User: The target is a MerR family transcriptional regulator from Actinomyces.

Target sequence: MRIGDFAARAGLTARQVRHYTDTGLVPVIRLRNGYRDYDPADVERARRVHALIGVGLSCEQVRPLVGCLGSEETAVCPAARRALAARLAVVEERIESLRAIRRLLRDRLAATEPRRH

Starting nanobody, numbered sequentially: EVQLVESGGGLVQPGGSLRLSCAASGFTFDNYYDSWVRQAPGKGLEWVATISSKGGKKDYVDSVKGRFTISRDNAKKSLYLQMNSLRAEDTAVYYCARRDVKEPFDIYRGQGTLVTVSS

Co-folded model of the target and the binder:
Amino acid sequence: MRIGDFAARAGLTARQVRHYTDTGLVPVIRLRNGYRDYDPADVERARRVHALIGVGLSCEQVRPLVGCLGSEETAVCPAARRALAARLAVVEERIESLRAIRRLLRDRLAATEPRRH
Amino acid sequence: EVQLVESGGGLVQPGGSLRLSCAASGFTFDNYYDSWVRQAPGKGLEWVATISSKGGKKDYVDSVKGRFTISRDNAKKSLYLQMNSLRAEDTAVYYCARRDVKEPFDIYRGQGTLVTVSS
């Protein structure tokens, strides 16, 4: 199917599909003569790739997962689950860091409050 | 060694029918989806139809819906495309293609079979 129809089925823009194709995340049908087209069997794979990119995984982190993302099983493959868990740990560490910064800012603002007269 | 060999192409009049076959050897059956793709003279590649490894899900390009039927016979290790109500615009070289779900960038394909639709 053409890139526009593939993108529509996947809920993506053609630009997103082209980007994922160019970075090796979404397969495209190629024949010896160099022409290419998309197979609807990869629509769900493309959705899953996009979802992983959306939670902050890099293309490099997603690329080794592409094979398992094409599974018709509803369960998240173990490699994808591990990548999500690692990403969550990074996010949680950043949240704690931001909370510490917020406490410091609140303390400094309280110390600069005008005195009552 | 894996192989895909297409057959069944030829010259047919508009409104006629052809059945394309693709014989697969050396594959394990349970992990592959199969597709037919075609290339008309002077045009780019067009995906035509796909069938899931279990055979339960079939998809077709809009221009062939209602006229073409994809099927597979796992016991005979064969993929088929039944083409009815053929039109001049169906003239193309037809290729079968097979991919492992888990290795989606490794596309196996045949040499193609020519279908010519003309009066």
């Amino acid at each position: 199917m053409r890139i526009g129809d593939f993108a529509a089925r996947a809920g993506l823009t053609a630009r997103q599909v082209r980007h994922y194709t160019d970075t090796g995340l979404v397969p495209v049908i190629r024949l010896r003569n160099g022409y290419r087209d998309y197979d609807p069997a990869d629509v769900e794979r493309a959705r899953r790739v996009h979802a992983l990119i959306g939670v902050g995984l890099s293309c490099e982190q997603v690329r080794p997962l592409v094979g398992c993302l094409g599974s018709e099983e509803t369960a998240v493959c173990p490699a994808a689950r591990r990548a999500l868990a690692a990403r969550l740990a990074v996010v949680e560490e950043r949240i704690e860091s931001l909370r510490a910064i917020r406490r410091l800012l609140r303390d400094r603002l309280a110390a600069t409050e005008p005195r009552r007269h | 060694e894996v192989q895909l060999v297409e057959s069944g192409g030829g010259l047919v009049q508009p409104g006629g029918s052809l059945r394309l076959s693709c014989a697969a050897s050396g594959f394990t059956f349970d992990n592959y989806y199969d597709s037919w793709v075609r290339q008309a003279p002077g045009k780019g590649l067009e995906w035509v139809a796909t069938i899931s490894s279990k055979g339960g899900k079939k998809d077709y390009v809009d221009s062939v819906k209602g006229r073409f039927t994809i099927s597979r016979d796992n016991a005979k290790k064969s993929l088929y495309l039944q083409m009815n109500s053929l039109r001049a615009e169906d003239t193309a070289v037809y290729y079968c293609a097979r991919r492992d779900v888990k290795e989606p960038f490794d596309i196996y394909r045949g040499q193609g079979t020519l279908v010519t639709v003309s009066s």

Reply: All structures and outcomes here are computed predictions, with none measured experimentally.

User: What's the binding verdict on D59L/P104Y?

Reply: Unfavorable: much weaker predicted binding than the starting design, our reference. There, binder Asp59 in CDR2 forms a salt bridge with target Arg9 and rests on Pro40, while binder Pro104 in CDR3 lies against target Pro27 and Arg45. The variant cannot be placed reliably. Losing the charge or replacing the compact proline could each be responsible.

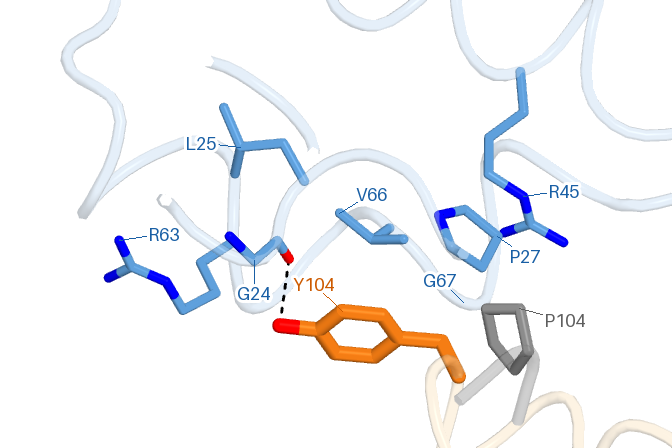
P104Y near target Pro27 and Arg45, with the old side chain gray, the new one orange and target residues blue. Each close-up shows one of several predicted models, with close polar atoms joined by dashes; the text goes by what most predictions agree on, which may be fewer bonds.

User: Should I expect Y33D/I107M to boost binding?

Reply: No, expect a decline. Binder Tyr33 in CDR1 rests on target Ala41, and binder Ile107 in CDR3 only grazes target Val28. The new contacts are uncertain, but aspartate may suit this site poorly, offering less packing surface and a negative charge near an acidic part of the target.

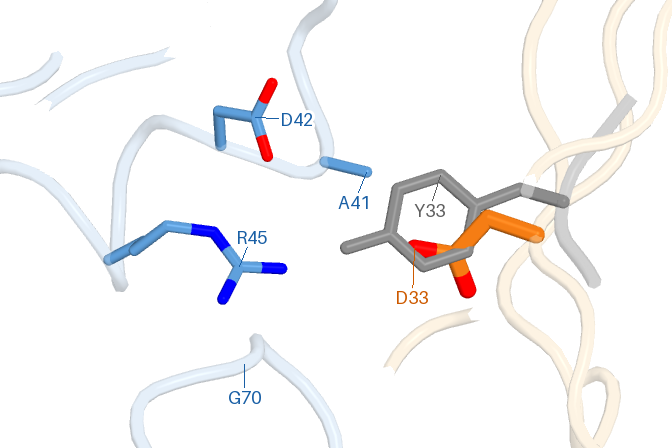
Y33D with target Ala41, Asp42 and Arg45.

User: Rate K102S for its effect on binding.

Reply: Neutral, most likely, in the prediction, so the reference stays. Lysine and serine at this CDR3 position both just brush target Gly67, suggesting that the long, charged side chain contributes little.

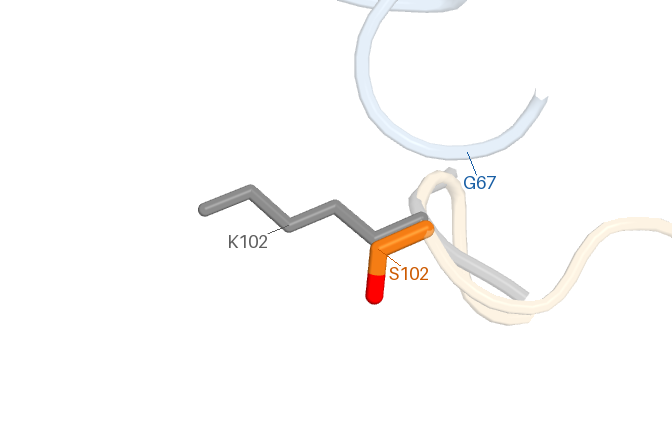
K102S beside target Gly67.

User: Predict the consequence of K54R/F105V for target engagement.

Reply: Weaker engagement is predicted. Binder Lys54 in CDR2 has no lasting contact, whereas Phe105 in CDR3 nestles against target Gly24, Val26, Pro27 and Val66. The variant has no dependable pose. Valine is plausibly too small for that nonpolar patch, though its effect is not isolated.

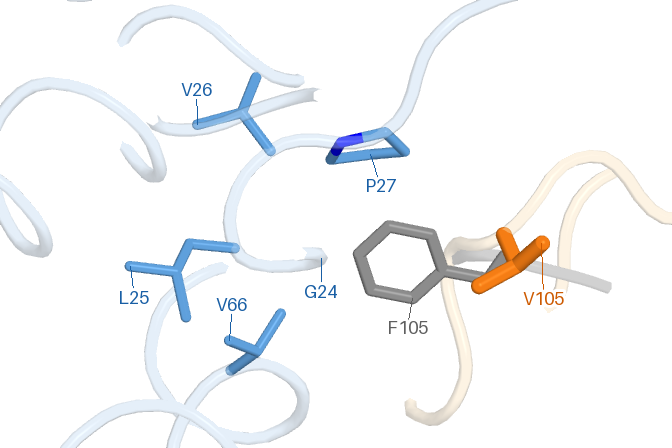
F105V with target Gly24, Val26, Pro27 and Val66.

User: Would T50R/V101H/F105M strengthen how the binder grips the target?

Reply: No, the modelled grip weakens greatly. Binder Thr50 in CDR2 hydrogen-bonds to target Asp39 and packs against it. Binder Val101 in CDR3 touches target Gly70 and makes a backbone hydrogen bond with Arg45. The new arrangement is unresolved, but larger residues could crowd both sites, and methionine lacks the flat ring of binder Phe105.

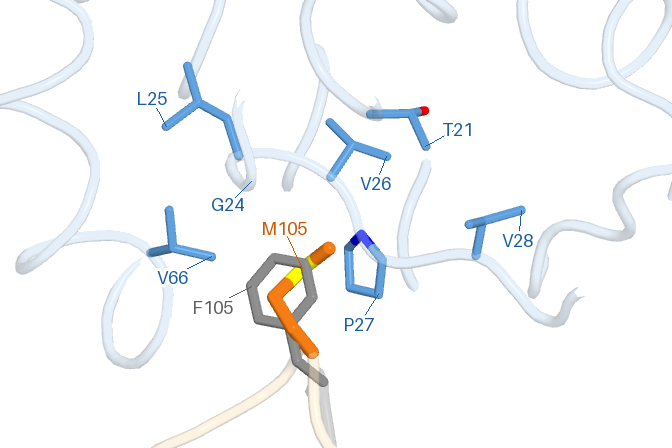
F105M with target Gly24, Val26, Pro27 and Val66.

User: Would the Y33F/S35Y/P104T variant outcompete the reference for the target?

Reply: No, it is predicted to lose by a wide margin, with no clear binding mode. Binder Ser35 in CDR1 hydrogen-bonds to target Asp39, where tyrosine may be too bulky. The binder also loses the Tyr33 hydroxyl and the Pro104 ring, so no single substitution can be blamed.

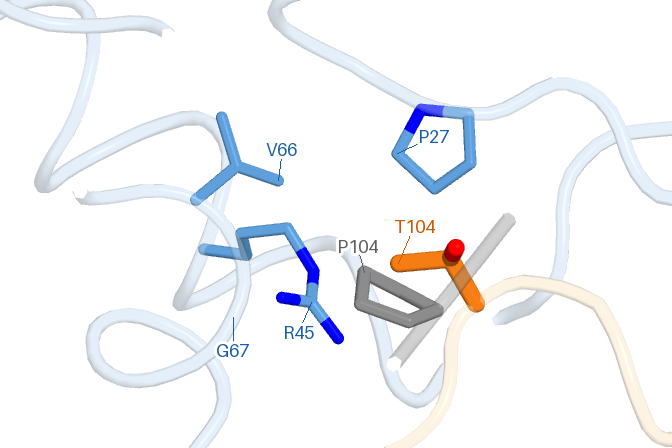
P104T with target Pro27, Arg45 and Val66.

User: What's the binding verdict on P104E alone?

Reply: Unfavorable: much weaker predicted binding. Glutamate's contacts cannot be assigned, but this single substitution shows that the position matters. Proline's ring fits against target Pro27 and Arg45 and restricts the binder's backbone, so it may both supply packing and hold CDR3 in shape. A flexible, charged residue would be a poor stand-in for either role.

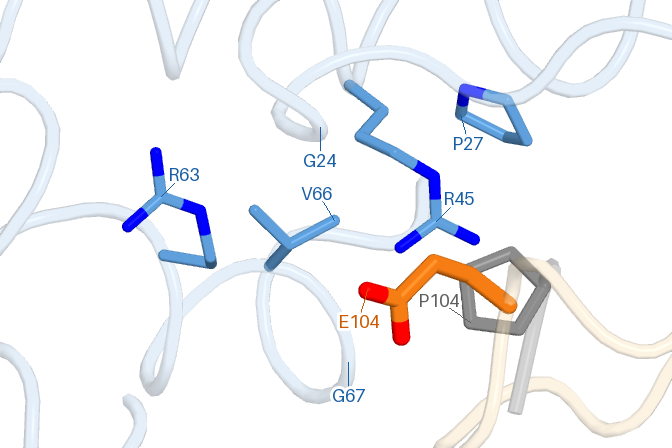
P104E with target Pro27, Arg45 and Arg63.

User: Should I expect R99T/F105L to boost binding?

Reply: No, expect a steep decline. Binder Arg99 in CDR3 forms salt bridges with target Asp39 and Asp42, which neutral threonine cannot reproduce. Leucine keeps binder position 105 nonpolar but gives up the aromatic ring. No reliable complex emerges, and both losses may contribute.

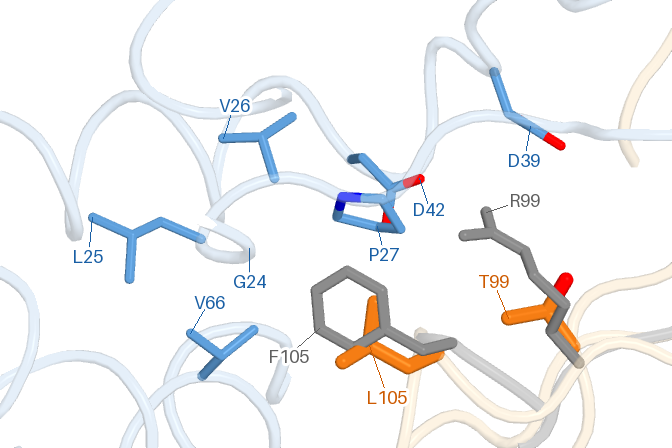
R99T/F105L laid onto the reference pose, with target Pro27, Asp39, Asp42 and Val66.

User: How would you rate Y33Q/V101S?

Reply: Most likely harmful to predicted binding. Binder Tyr33 and Val101 sit against target Ala41 and Gly70, respectively. The variant's placement is uncertain, but these smaller, polar replacements probably pack less well. Serine could in principle keep the backbone hydrogen bond with target Arg45.

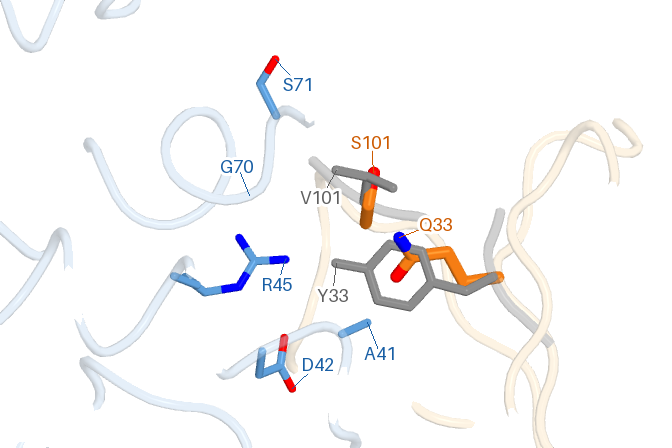
Y33Q/V101S with target Ala41, Arg45 and Gly70.

User: Predict the consequence of K54N/P104Q/I107F for target engagement.

Reply: Much weaker engagement is expected, with no trustworthy pose. Binder Lys54 and Ile107 make little or no contact in the reference. Losing Pro104 is the natural suspect given P104E, although the bulkier phenylalanine could also interfere.

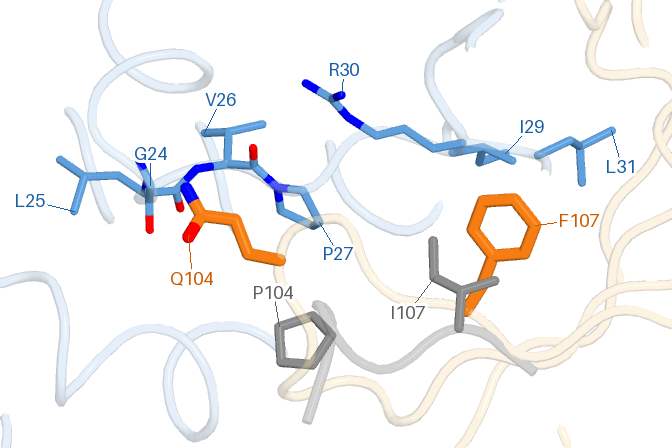
P104Q/I107F laid onto the reference pose, with target Pro27, Ile29 and Leu31.

User: Would D59N/P104F/F105L strengthen the binder's grip?

Reply: No, the computed grip is far weaker. Asparagine cannot keep the salt bridge to target Arg9, and both CDR3 residues that meet target Pro27 change together. The new contacts are unknown, but nonpolar character alone seems insufficient here, and the shape of the binder's Pro104 and Phe105 may matter.

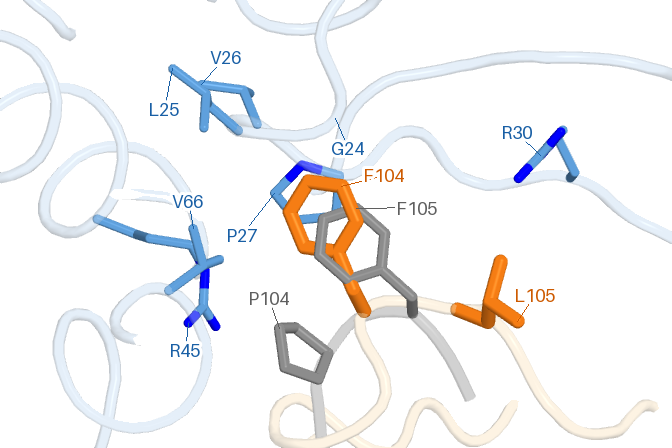
P104F/F105L with target Val26, Pro27, Arg45 and Val66.

User: Would the D30T/K102S/D106Q variant outcompete the reference?

Reply: Yes, it is predicted to win by a wide margin, and it becomes the reference. Binder positions 30 in CDR1 and 106 in CDR3 have no persistent target contact before or after, and position 102 still just skims target Gly67. Elsewhere, binder framework Trp47 gains packing against target Asp39.

These contacts do not explain so large a gain. Since K102S alone is neutral, removing one or both aspartates may help, perhaps by changing loop shape or easing repulsion from the target's acidic residues.

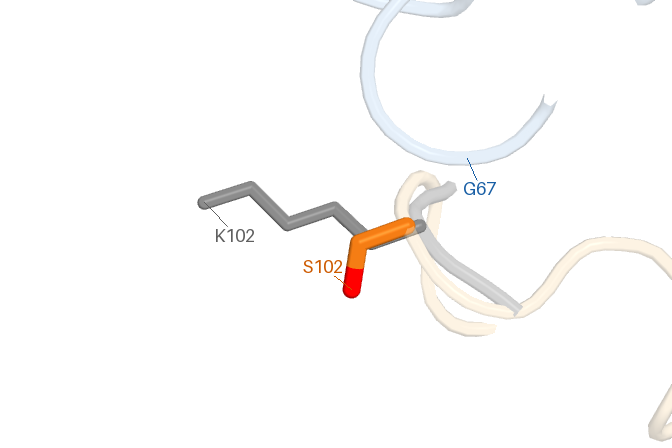
K102S beside target Gly67.

User: What's the binding verdict on G55S?

Reply: Favorable: stronger predicted binding, so it joins the reference. Binder Gly55 in CDR2 has no stable contact, while serine hydrogen-bonds to target Glu72. Binder Lys54 also gains a salt bridge with target Glu73. These links to an acidic loop apparently outweigh a new close approach between two positive residues, binder Arg99 and target Arg45.

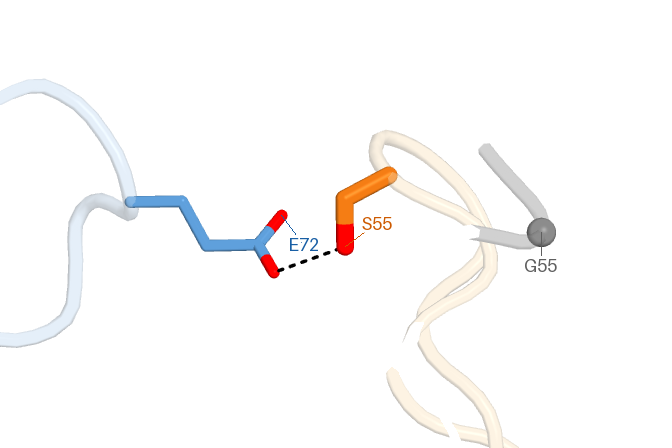
G55S with target Glu72, the earlier binder laid onto the new pose.

User: Should I expect S55R/F105V to boost binding?

Reply: No, expect a large decline. The substitutions remove the serine that bonds to target Glu72 and the ring covering target Gly24 through Pro27 and Val66. Arginine could in principle pair with glutamate, but there is no credible pose to support that. Both variants containing F105V fare poorly, although neither isolates it.

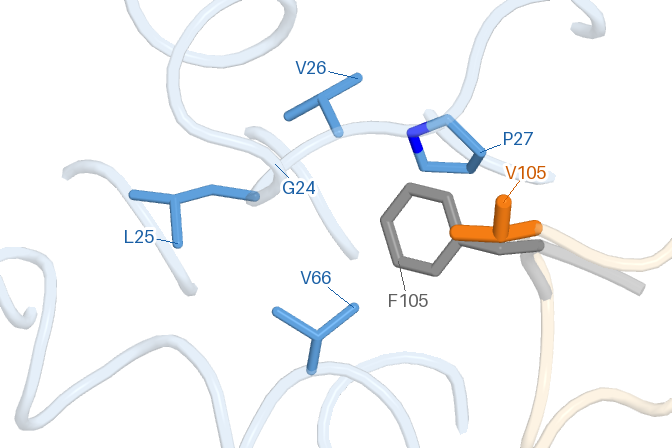
F105V with target Gly24, Leu25, Val26, Pro27 and Val66.

User: Rate D59E as a modification.

Reply: Most likely neutral for predicted binding, so it is not carried forward. In the current reference, binder Asp59 touches target Pro40 but no longer bridges to Arg9. The longer glutamate keeps the packing and restores the bridge. The costs of shedding water and fixing a flexible side chain may cancel that attraction.

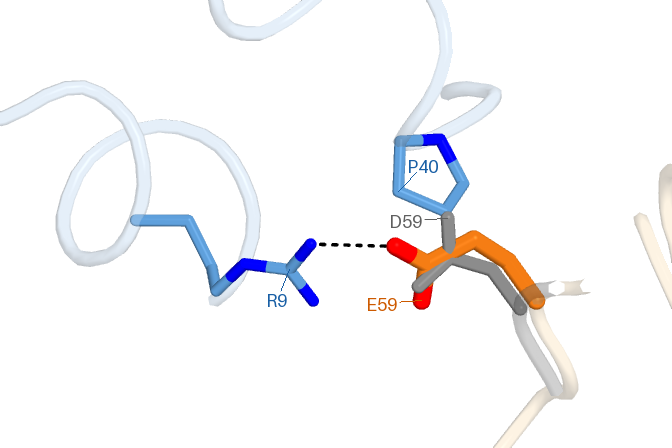
D59E with target Arg9 and Pro40.

User: Predict the consequence of S52R/K54Y for target engagement.

Reply: Stronger engagement is predicted, and this variant becomes the reference. In CDR2, binder Ser52 hydrogen-bonds to target Glu72, whereas arginine forms a salt bridge with it and packs against both Glu72 and Ala41. Binder Tyr54 trades lysine's salt bridge with target Glu73 for a hydrogen bond and also leans on Glu72.

Binder Tyr33 gains a hydrogen bond to target Arg45, and binder Arg99 no longer sits close to that like charge. Combining charge pairing with packing may suit the acidic loop, but neither substitution can take sole credit.

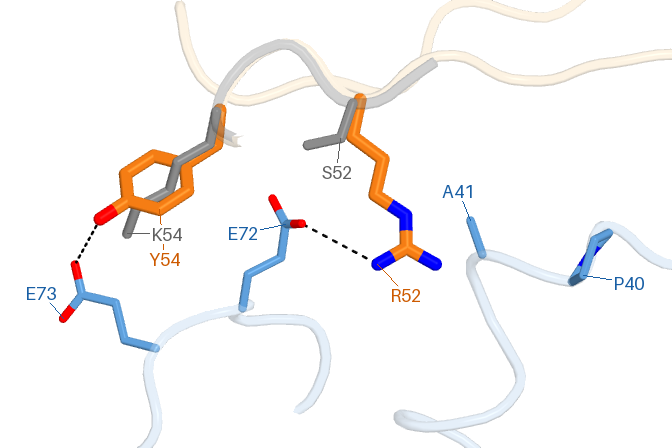
S52R/K54Y with target Ala41, Glu72 and Glu73.

User: Would R99N/I107W strengthen the grip?

Reply: No, the predicted grip weakens sharply, and the reference stays. Asparagine cannot replace the salt bridges from binder Arg99 to target Asp39 and Asp42. Binder Ile107 now rests against target Ile29, where tryptophan may be too large. With the variant's pose unresolved, either could be responsible.

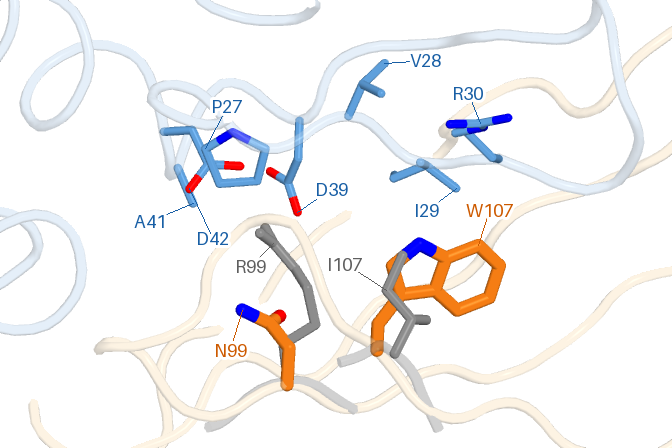
R99N/I107W laid onto the reference pose, with target Ile29, Asp39 and Asp42.

User: Which design is best overall, and what does this target want from a binder?

Reply: The best carries D30T/S52R/K54Y/G55S/K102S/D106Q and is predicted to bind far better than the start.

Its sequence: EVQLVESGGGLVQPGGSLRLSCAASGFTFTNYYDSWVRQAPGKGLEWVATIRSYSGKKDYVDSVKGRFTISRDNAKKSLYLQMNSLRAEDTAVYYCARRDVSEPFQIYRGQGTLVTVSS

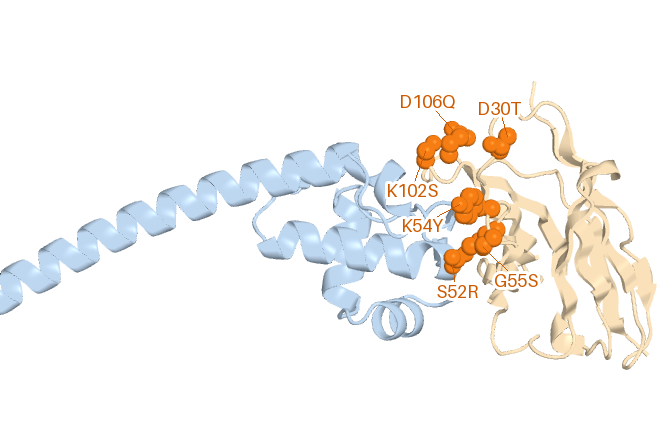
The final complex, with the target pale blue, the binder pale orange and side chains that differ from the start as orange spheres.

The predictions favor a rigid Pro104 and an aromatic Phe105 in the binder, set against the nonpolar patch around target Pro27. They also favor a positive Arg99 facing target Asp39 and Asp42, with the binder's small hydroxyl residues Ser35 and Thr50 bonding to that same Asp39. Of these binder positions, only 104 is varied alone, so the case for the others rests on contacts and combined substitutions.

At target Glu72 and Glu73, the favored binder offers positive charge, packing and hydrogen bond donors through Arg52, Tyr54 and Ser55. Binder Tyr33 and Val101 add packing and hydrogen bonds around target Arg45. The modelled interface also uses the framework: binder Val37, Leu45 and Trp47 join Ile107 of CDR3 around target Ile29.

The predictions lean toward neutral residues over aspartate at binder positions 30 and 106, taken together, and are indifferent to K102S and D59E. They argue against replacing Pro104, and against combinations that remove the Arg99 charge, lose the rings at 33 or 105, or put bulky residues at 35, 50 or 107.